# Nanobody mutations against a DUF3168 domain-containing protein

The target was a DUF3168 domain-containing protein from a Planctomycetota bacterium.

Target sequence: MATTAEIADAVVAVLASVPGPIPVQAGRSWLPLADLTEMEALRVTVVPAGRTIAPAARDLLVHDHRIEIAVQQRLTSDAATDLDPLEALVERLALHLAHTPLVITGLSWVGAEHAPLVAHEHLNELRQFTSLLVVTYRSWETR

Starting nanobody, numbered sequentially along the chain: QVQLQESGGGLVQAGGSLRLSCAASGNISSSDPMGWYRQAPGKEREFVAAIYYTGHTLYADSVKGRFTISRDNAKNTVYLQMNSLKPEDTAVYYCASMNYGYWGQGTQVTVSS

Folding the sequences together gives this model.
Amino acid sequence: MATTAEIADAVVAVLASVPGPIPVQAGRSWLPLADLTEMEALRVTVVPAGRTIAPAARDLLVHDHRIEIAVQQRLTSDAATDLDPLEALVERLALHLAHTPLVITGLSWVGAEHAPLVAHEHLNELRQFTSLLVVTYRSWETR
Amino acid sequence: QVQLQESGGGLVQAGGSLRLSCAASGNISSSDPMGWYRQAPGKEREFVAAIYYTGHTLYADSVKGRFTISRDNAKNTVYLQMNSLKPEDTAVYYCASMNYGYWGQGTQVTVSS
């Protein structure tokens, strides 16, 4: 059975194929924070953020693996013309993952939550776009 | 809306075989594995087997080696071949979609000694 970190690595691989004019170059990390000195490029960080384990039936466990995807870029302005394309990119990442299976077998895509669409503190205090996408993958384990 | 219809249950002698079918009406998501569960009187429902759209399978230890799950995606149908049946396999067998939680009405399997 795959670990949550292995699932995060598979997410990185799928993000490399997201459609668009510029390829997304995602990296896997345990922490989503980017160094502010690297701020002029788009940064996509994939984090194995959590796992819940619950009974699904007698002799069956269900695992939900939470994978966080942080999308960050320093901005020259906070005008809608600068923010709207970045939010749309995050939506494309989410939809691409929803439609592209990971290479790991025995997983199901459960869903995605995109919140915050823009982290207001980062926008106001750092002039930085920060958006968080959380995708959940499910696996089952017999006991 | 998805409806699941089980068939193929019945009475069989110990050591015998049965094949259950689960026909789905409607669109089953390719991300939703299909499963068989069973419930004997007075017991909690238990997992039997699952199959992914891709053909990957999972079995409860109590049925491994005796039961085989398969699917025909073109017919939107899932099968459970049950061999070497034992009296403890007696239960109502349910077909279900494991993520979305659609359930069939169940089919009775009775294994006599």
């Amino acid at each position: 059975m795959a670990t949550t970190a292995e699932i995060a690595d598979a997410v990185v691989a799928v993000l490399a194929s997201v459609p668009g004019p510029i390829p997304v170059q995602a990296g896997r990390s345990w922490l989503p924070l980017a160094d502010l000195t690297e701020m002029e490029a788009l940064r996509v960080t994939v984090v194995p953020a959590g796992r819940t384990i619950a009974p699904a039936a007698r002799d069956l466990l269900v695992h939900d693996h939470r994978i966080e995807i942080a999308v960050q870029q320093r901005l020259t302005s906070d005008a809608a013309t600068d923010l709207d394309p970045l939010e749309a990119l995050v939506e494309r990442l989410a939809l691409h993952l929803a439609h592209t299976p990971l290479v790991i077998t025995g997983l199901s895509w459960v869903g995605a939550e995109h919140a915050p669409l823009v982290a207001h503190e980062h926008l106001n205090e750092l002039r930085q776009f920060t958006s968080l996408l959380v995708v959940t993958y499910r696996s089952w384990e017999t006991r | 809306q998805v409806q699941l219809q089980e068939s193929g249950g019945g009475l069989v002698q110990a050591g015998g075989s049965l094949r259950l079918s689960c026909a789905a009406s409607g669109n089953i998501s390719s991300s939703d594995p299909m499963g068989w569960y069973r419930q004997a009187p007075g017991k909690e429902r238990e997992f039997v087997a699952a199959i992914y759209y891709t053909g990957h399978t999972l079995y409860a230890d109590s049925v491994k080696g005796r039961f085989t799950i398969s699917r025909d995606n073109a017919k939107n149908t899932v099968y459970l071949q049950m061999n070497s049946l034992k009296p403890e396999d007696t239960a109502v067998y349910y077909c279900a979609s494991m993520n979305y939680g659609y359930w069939g009405q169940g089919t009775q399997v009775t294994v006599s000694s």

All structures and binding outcomes here were computed rather than measured.

## 1. Met98→Gln

Met98→Gln in CDR3 was predicted to weaken binding sharply. Methionine had rested against target Trp140, and the variant could not be placed reliably. A polar amide probably suited the indole surface less well than a hydrophobic thioether.

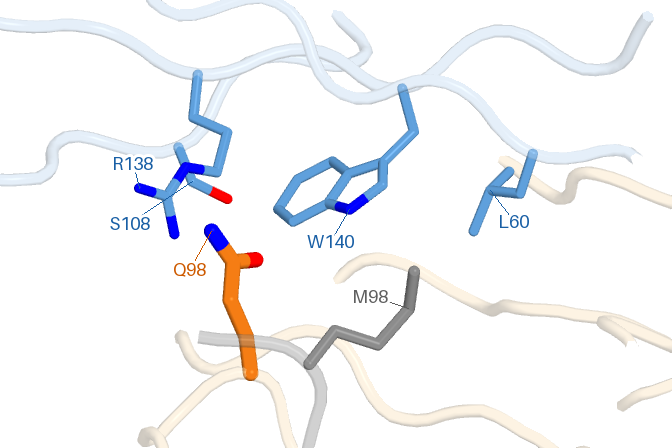
Met98→Gln overlaid on the parent's pose, with the old side chain gray, the new one orange, and target Leu60, Ser108, Arg138 and Trp140 blue. Throughout, dashed lines are the polar contacts of just the one model drawn; the discussion ignores those that don't recur across predictions.

## 2. Tyr52→Trp and Leu58→Lys

Together, the CDR2 mutations Tyr52→Trp and Leu58→Lys gave a large predicted loss. Tyr52 had hydrogen-bonded to the target's Gly106 backbone, while Leu58 lay against target Trp140 and Thr142. No dependable pose emerged. A charge beside Trp140 may have been costly, but the two effects could not be separated.

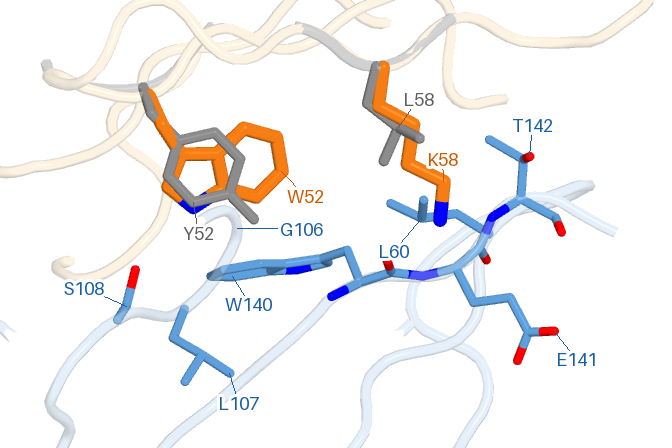
Tyr52→Trp and Leu58→Lys on the parent's pose, with target Gly106, Trp140 and Thr142.

## 3. Pro33→Phe

In CDR1, Pro33→Phe was expected to hurt badly. Proline had sat against target Trp140, and the variant's placement was uncertain. Phenylalanine may have crowded that spot or loosened a loop that proline held rigid.

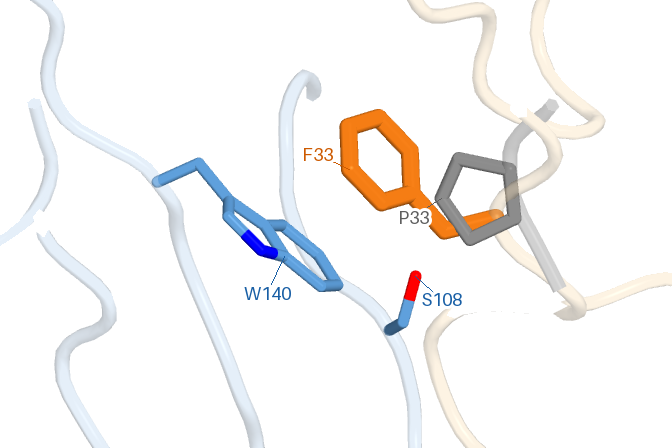
Pro33→Phe beside target Ser108 and Trp140.

## 4. Tyr100→Ser

A large predicted loss followed Tyr100→Ser in CDR3. The tyrosine had made no consistent contact with the target, and the variant lacked a reliable pose, so contacts did not explain the result.

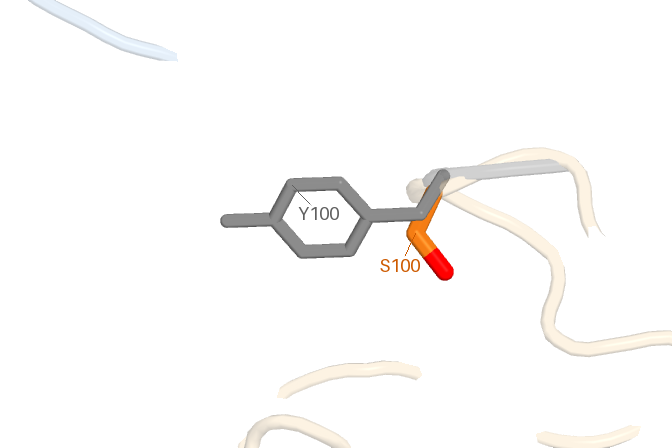
Tyr100→Ser on the parent's pose, with no target residue close enough to draw.

## 5. Tyr59→Phe

Tyr59→Phe in CDR2 left predicted binding about the same. Either ring only grazed target Thr142, suggesting that the hydroxyl contributed little. The starting design remained the parent.

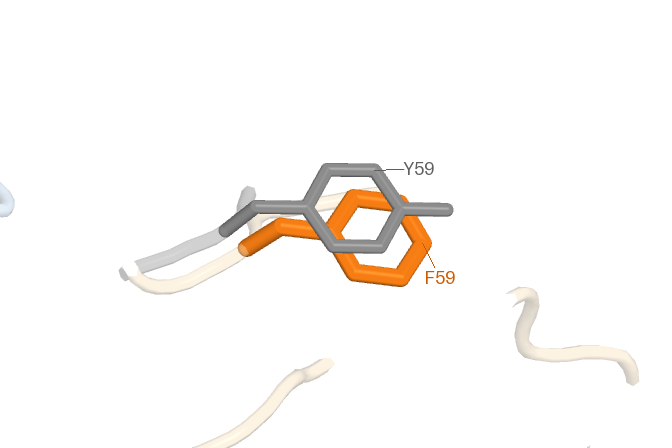
Tyr59→Phe, with no target residue in drawing range.

## 6. Tyr52→Arg

Tyr52→Arg was expected to reduce affinity greatly. The parent's CDR2 ring had lain against target Gly106 and Trp140, whereas arginine yielded no trustworthy pose. A flexible, charged chain was probably a poor substitute for that broad aromatic face.

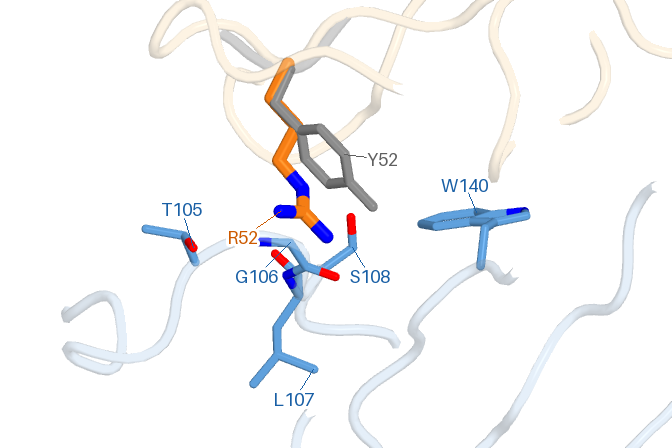
Tyr52→Arg on the parent's pose, near target Gly106, Leu107 and Trp140.

## 7. Tyr52→His

Tyr52→His was predicted to weaken binding severely, and the complex could not be modelled with confidence. Although aromatic, histidine is smaller and more polar than tyrosine. It may have been unable both to cover target Trp140 and to reach the Gly106 backbone.

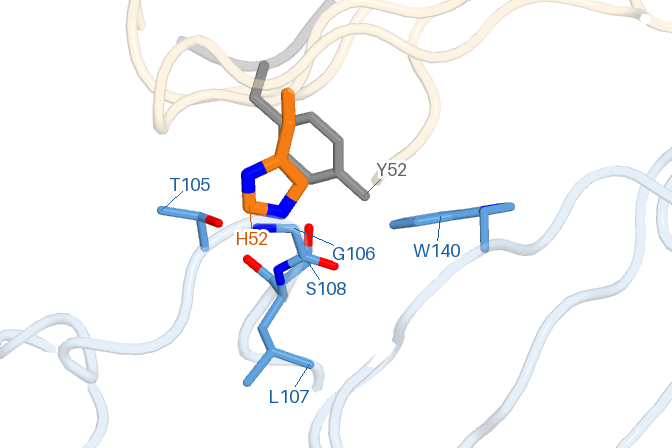
Tyr52→His on the parent's pose, near target Gly106, Ser108 and Trp140.

## 8. Tyr59→Asp and Asn99→Asp

Combining Tyr59→Asp in CDR2 with Asn99→Asp in CDR3 left expected affinity essentially unchanged. Asn99 had hydrogen-bonded to target Arg138 and leaned on Trp140. The nanobody now sat differently, with Asp99 brushing target Ser17 and Asp59 making no lasting contact. The tie therefore said little about aspartate at the original site, and neither mutation was kept.

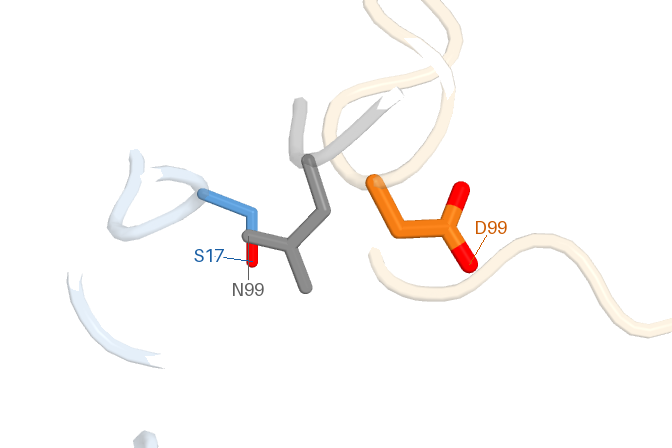
Asn99→Asp near target Ser17, with the parent overlaid on the new pose.

## 9. Ser31→Met and His56→Ser

Ser31→Met in CDR1 and His56→Ser in CDR2 were jointly predicted to strengthen binding. Position 31 lost its backbone hydrogen bond to target Ser108, and methionine found no regular partner. His56 had skimmed target Thr105 and Gly106, while serine skimmed only Thr105.

Elsewhere, binder Asn99 gained a hydrogen bond to target Ser108. The benefit may thus have come from the loops settling differently, though neither mutation could be credited alone. This variant became the parent.

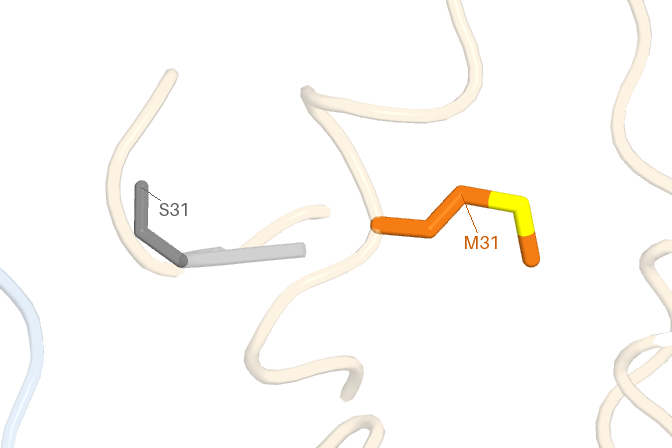
Ser31→Met, with the earlier binder overlaid on the new pose and no target residue near enough to draw.

## 10. Leu58→Asn and Asn99→Leu

Leu58→Asn in CDR2 with Asn99→Leu in CDR3 produced a steep predicted loss and no credible pose. One put a polar group where leucine had met target Trp140 and Thr142, and the other removed the amide from the residue bonded to target Ser108. Either could have been responsible.

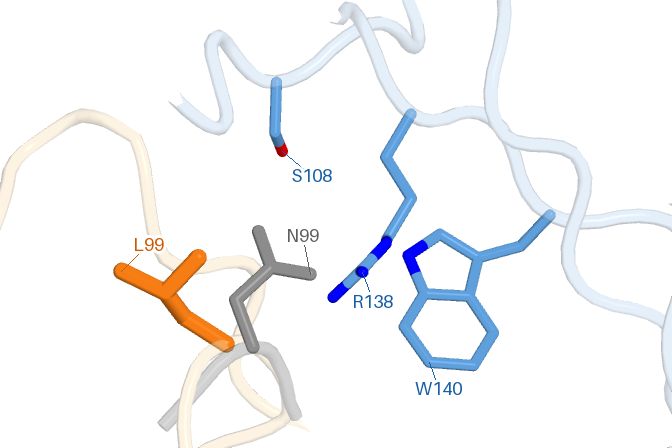
Asn99→Leu on the parent's pose, with target Ser108, Arg138 and Trp140.

## 11. Pro33→Ile and Tyr52→Phe

Pairing Pro33→Ile with Tyr52→Phe was expected to hurt greatly. Proline had lightly touched target Ser108 and Trp140, and tyrosine had bonded to the target's Gly106 backbone. The variant's position was unresolved. Loss of the hydroxyl, a branched residue in CDR1, or both could have accounted for this.

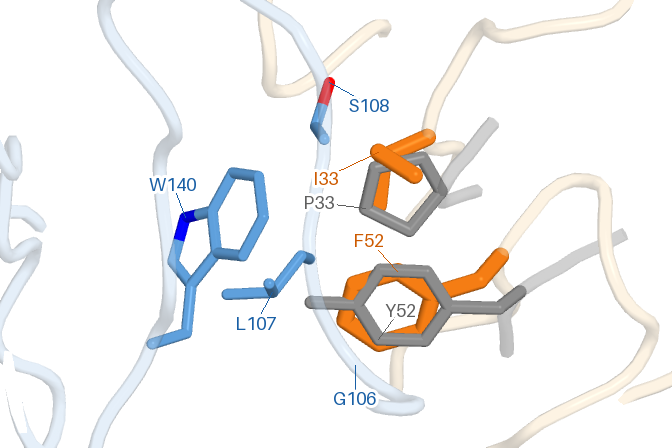
Pro33→Ile and Tyr52→Phe beside target Gly106, Ser108 and Trp140.

## 12. Ser56→Tyr

Ser56→Tyr in CDR2 was expected to reduce affinity. Serine had only just reached target Thr105, whereas tyrosine lay against target Leu95 and His99 in a different pose. The bulky ring may have fitted the original arrangement poorly.

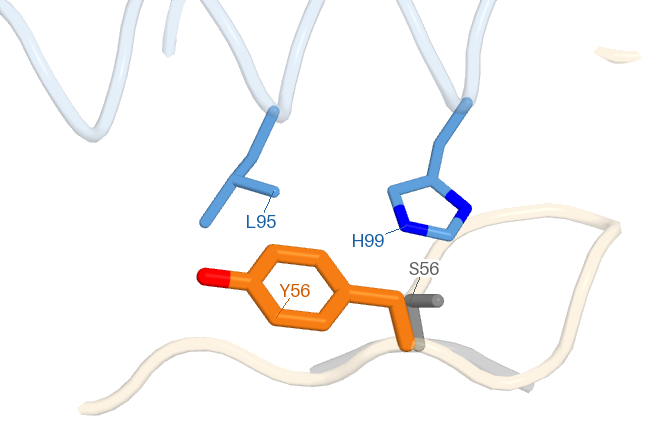
Ser56→Tyr with target Leu95 and His99, the parent overlaid on the new pose.

## 13. Tyr52→Glu

For Tyr52→Glu, the predicted loss was large. Tyrosine had both rested on target Gly106 and bonded to its backbone, while glutamate gave no reliable placement. A carboxylate has no aromatic face and cannot donate a hydrogen bond, which likely mattered here.

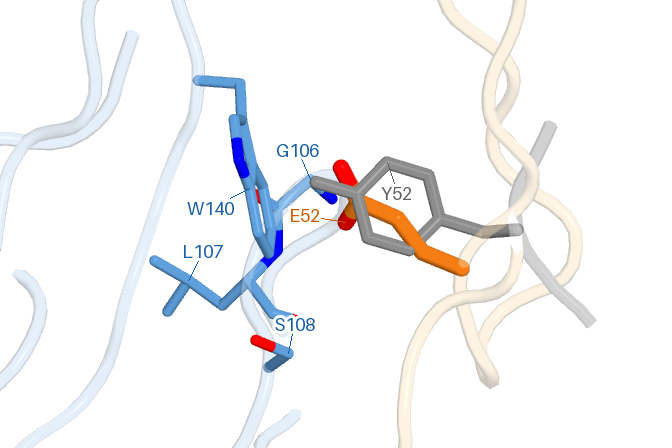
Tyr52→Glu beside target Gly106, Leu107, Ser108 and Trp140.

## 14. Leu58→Phe

Leu58→Phe was predicted to weaken binding drastically. Leucine had fitted against target Trp140 and Thr142, and the variant had no convincing pose. Hydrophobicity alone seemed insufficient, perhaps because the rigid ring was too large for this part of CDR2.

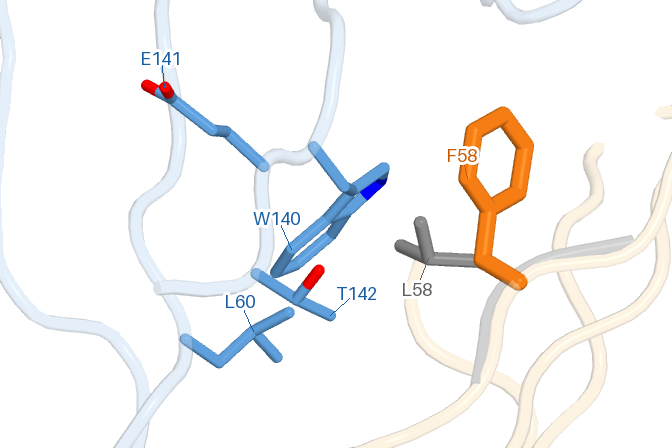
Leu58→Phe on the parent's pose, with target Leu60, Trp140 and Thr142.

## 15. Asn99→Trp

In CDR3, Asn99→Trp was expected to hurt severely. Asparagine had hydrogen-bonded to target Ser108, and the variant's contacts could not be established. The indole was probably too bulky to replace a compact polar group.

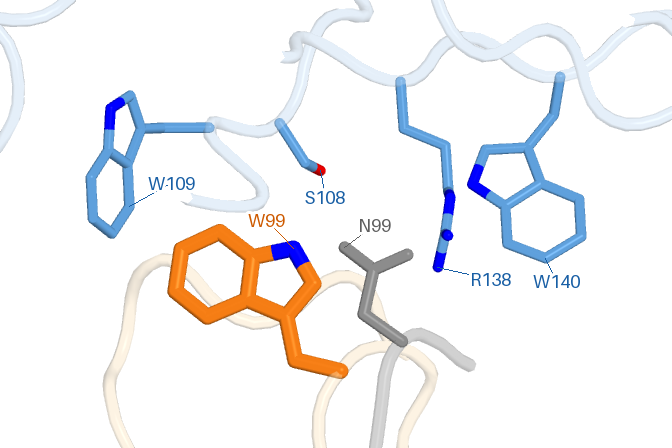
Asn99→Trp on the parent's pose, with target Ser108, Trp109, Arg138 and Trp140.

## 16. Tyr52→Trp and Ser56→Gly

Together, Tyr52→Trp and Ser56→Gly were expected to enhance affinity. Tryptophan kept tyrosine's packing against target Gly106 and also reached Trp140. The hydrogen bond to target Gly106 gave way to bonds with the Leu107 backbone and with Ser108. Gly56 lost serine's faint contact with target Thr105, and binder Phe47 gained a backbone hydrogen bond to target Asp59.

The indole plausibly offered a wider surface while retaining a hydrogen-bond donor, and glycine may have made room for it. Neither was tested alone, although the result cast suspicion on Leu58→Lys in variant 2. Both mutations passed into the parent.

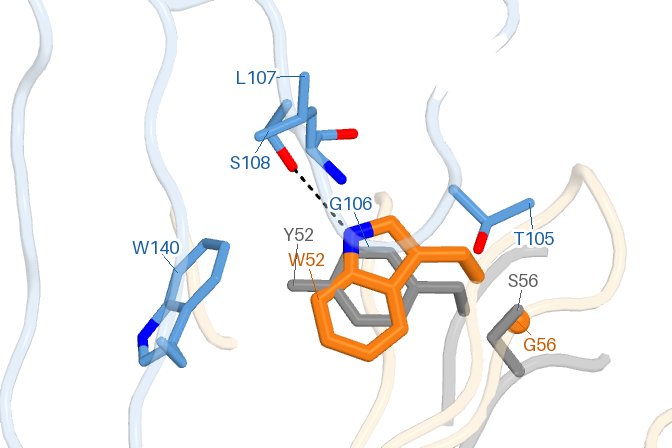
Tyr52→Trp and Ser56→Gly with target Thr105, Gly106, Leu107, Ser108 and Trp140.

## 17. Trp52→Phe and Leu58→Phe

Trp52→Phe with Leu58→Phe gave a predicted loss. Phe52 lay against target Gly106, Leu107 and Trp140 but lacked tryptophan's hydrogen bonds. Phe58 met target Trp140 and Thr142, as leucine had. The missing bonds were a plausible cause, though Leu58→Phe alone had been unfavorable in an earlier parent.

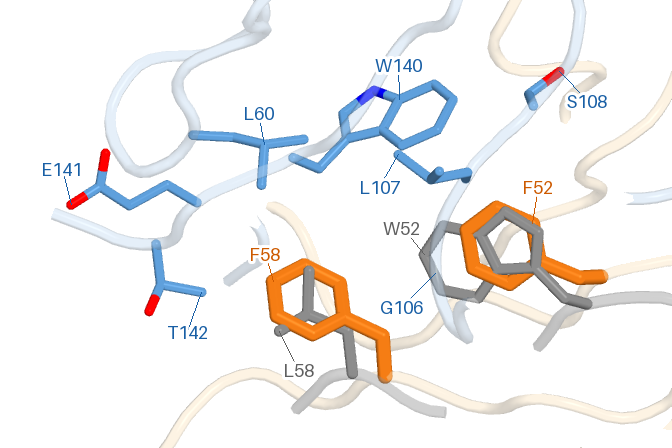
Trp52→Phe and Leu58→Phe with target Gly106, Leu107, Trp140 and Thr142.

## 18. Tyr100→Ser

Tyr100→Ser in CDR3 was predicted to strengthen binding and was kept. Neither residue touched the target consistently, so direct contacts offered no explanation. The same mutation had caused a large predicted loss in variant 4, suggesting that its effect depended on the other loop residues.

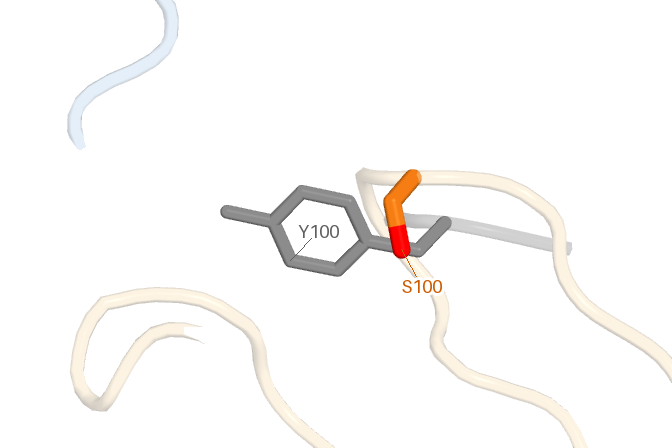
Tyr100→Ser, with no target residue close enough to show.

## The final design and what the target favored

Variant 18 was the best overall, carrying Ser31→Met, Tyr52→Trp, His56→Gly (by way of serine) and Tyr100→Ser. It was predicted to bind far better than the starting design, with moderate confidence in the modelled interface.

Final sequence: QVQLQESGGGLVQAGGSLRLSCAASGNISSMDPMGWYRQAPGKEREFVAAIWYTGGTLYADSVKGRFTISRDNAKNTVYLQMNSLKPEDTAVYYCASMNSGYWGQGTQVTVSS

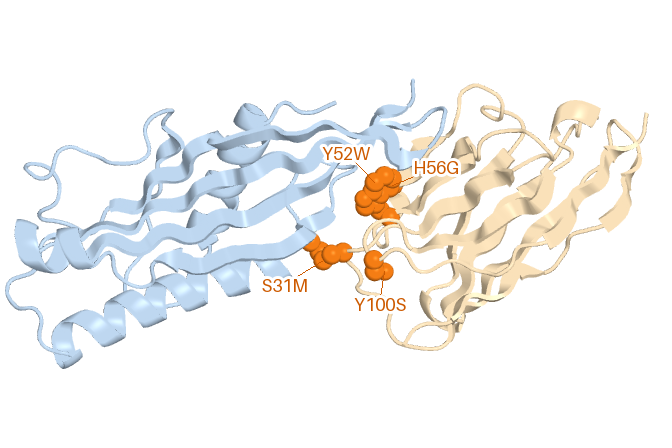
The whole final complex, with the target pale blue, the binder pale orange and side chains that differ from the start as orange spheres.

The predictions favored a binder that surrounded target Trp140 with nonpolar surfaces, supplied by Pro33, Trp52 and Met98, while its Leu58 met target Thr142. Hydrogen bonds flanked this patch: binder Trp52 reached the target's Leu107 backbone, and binder Asn99 and Met31 bonded to target Ser108, the latter by a backbone bond. In the final model, Met31 also rested against target Pro101 and Trp109.

The framework held another patch, untested by mutation. Binder Tyr37 met target Ala57, and binder Phe47 met target Asp59, Leu60 and Thr142. Target Arg58 packed against binder Glu44, shared a backbone hydrogen bond with binder Arg45 and formed a salt bridge with binder Glu46.

Overall, the predictions favored a large aromatic hydrogen-bond donor at binder position 52, a small residue at 56, and retention of Pro33, Leu58, Met98 and Asn99. Serine at 100 was favored only alongside the other retained mutations. They disfavored charged residues or histidine at 52, phenylalanine at 33 or 58, tyrosine at 56, glutamine at 98 and tryptophan at 99.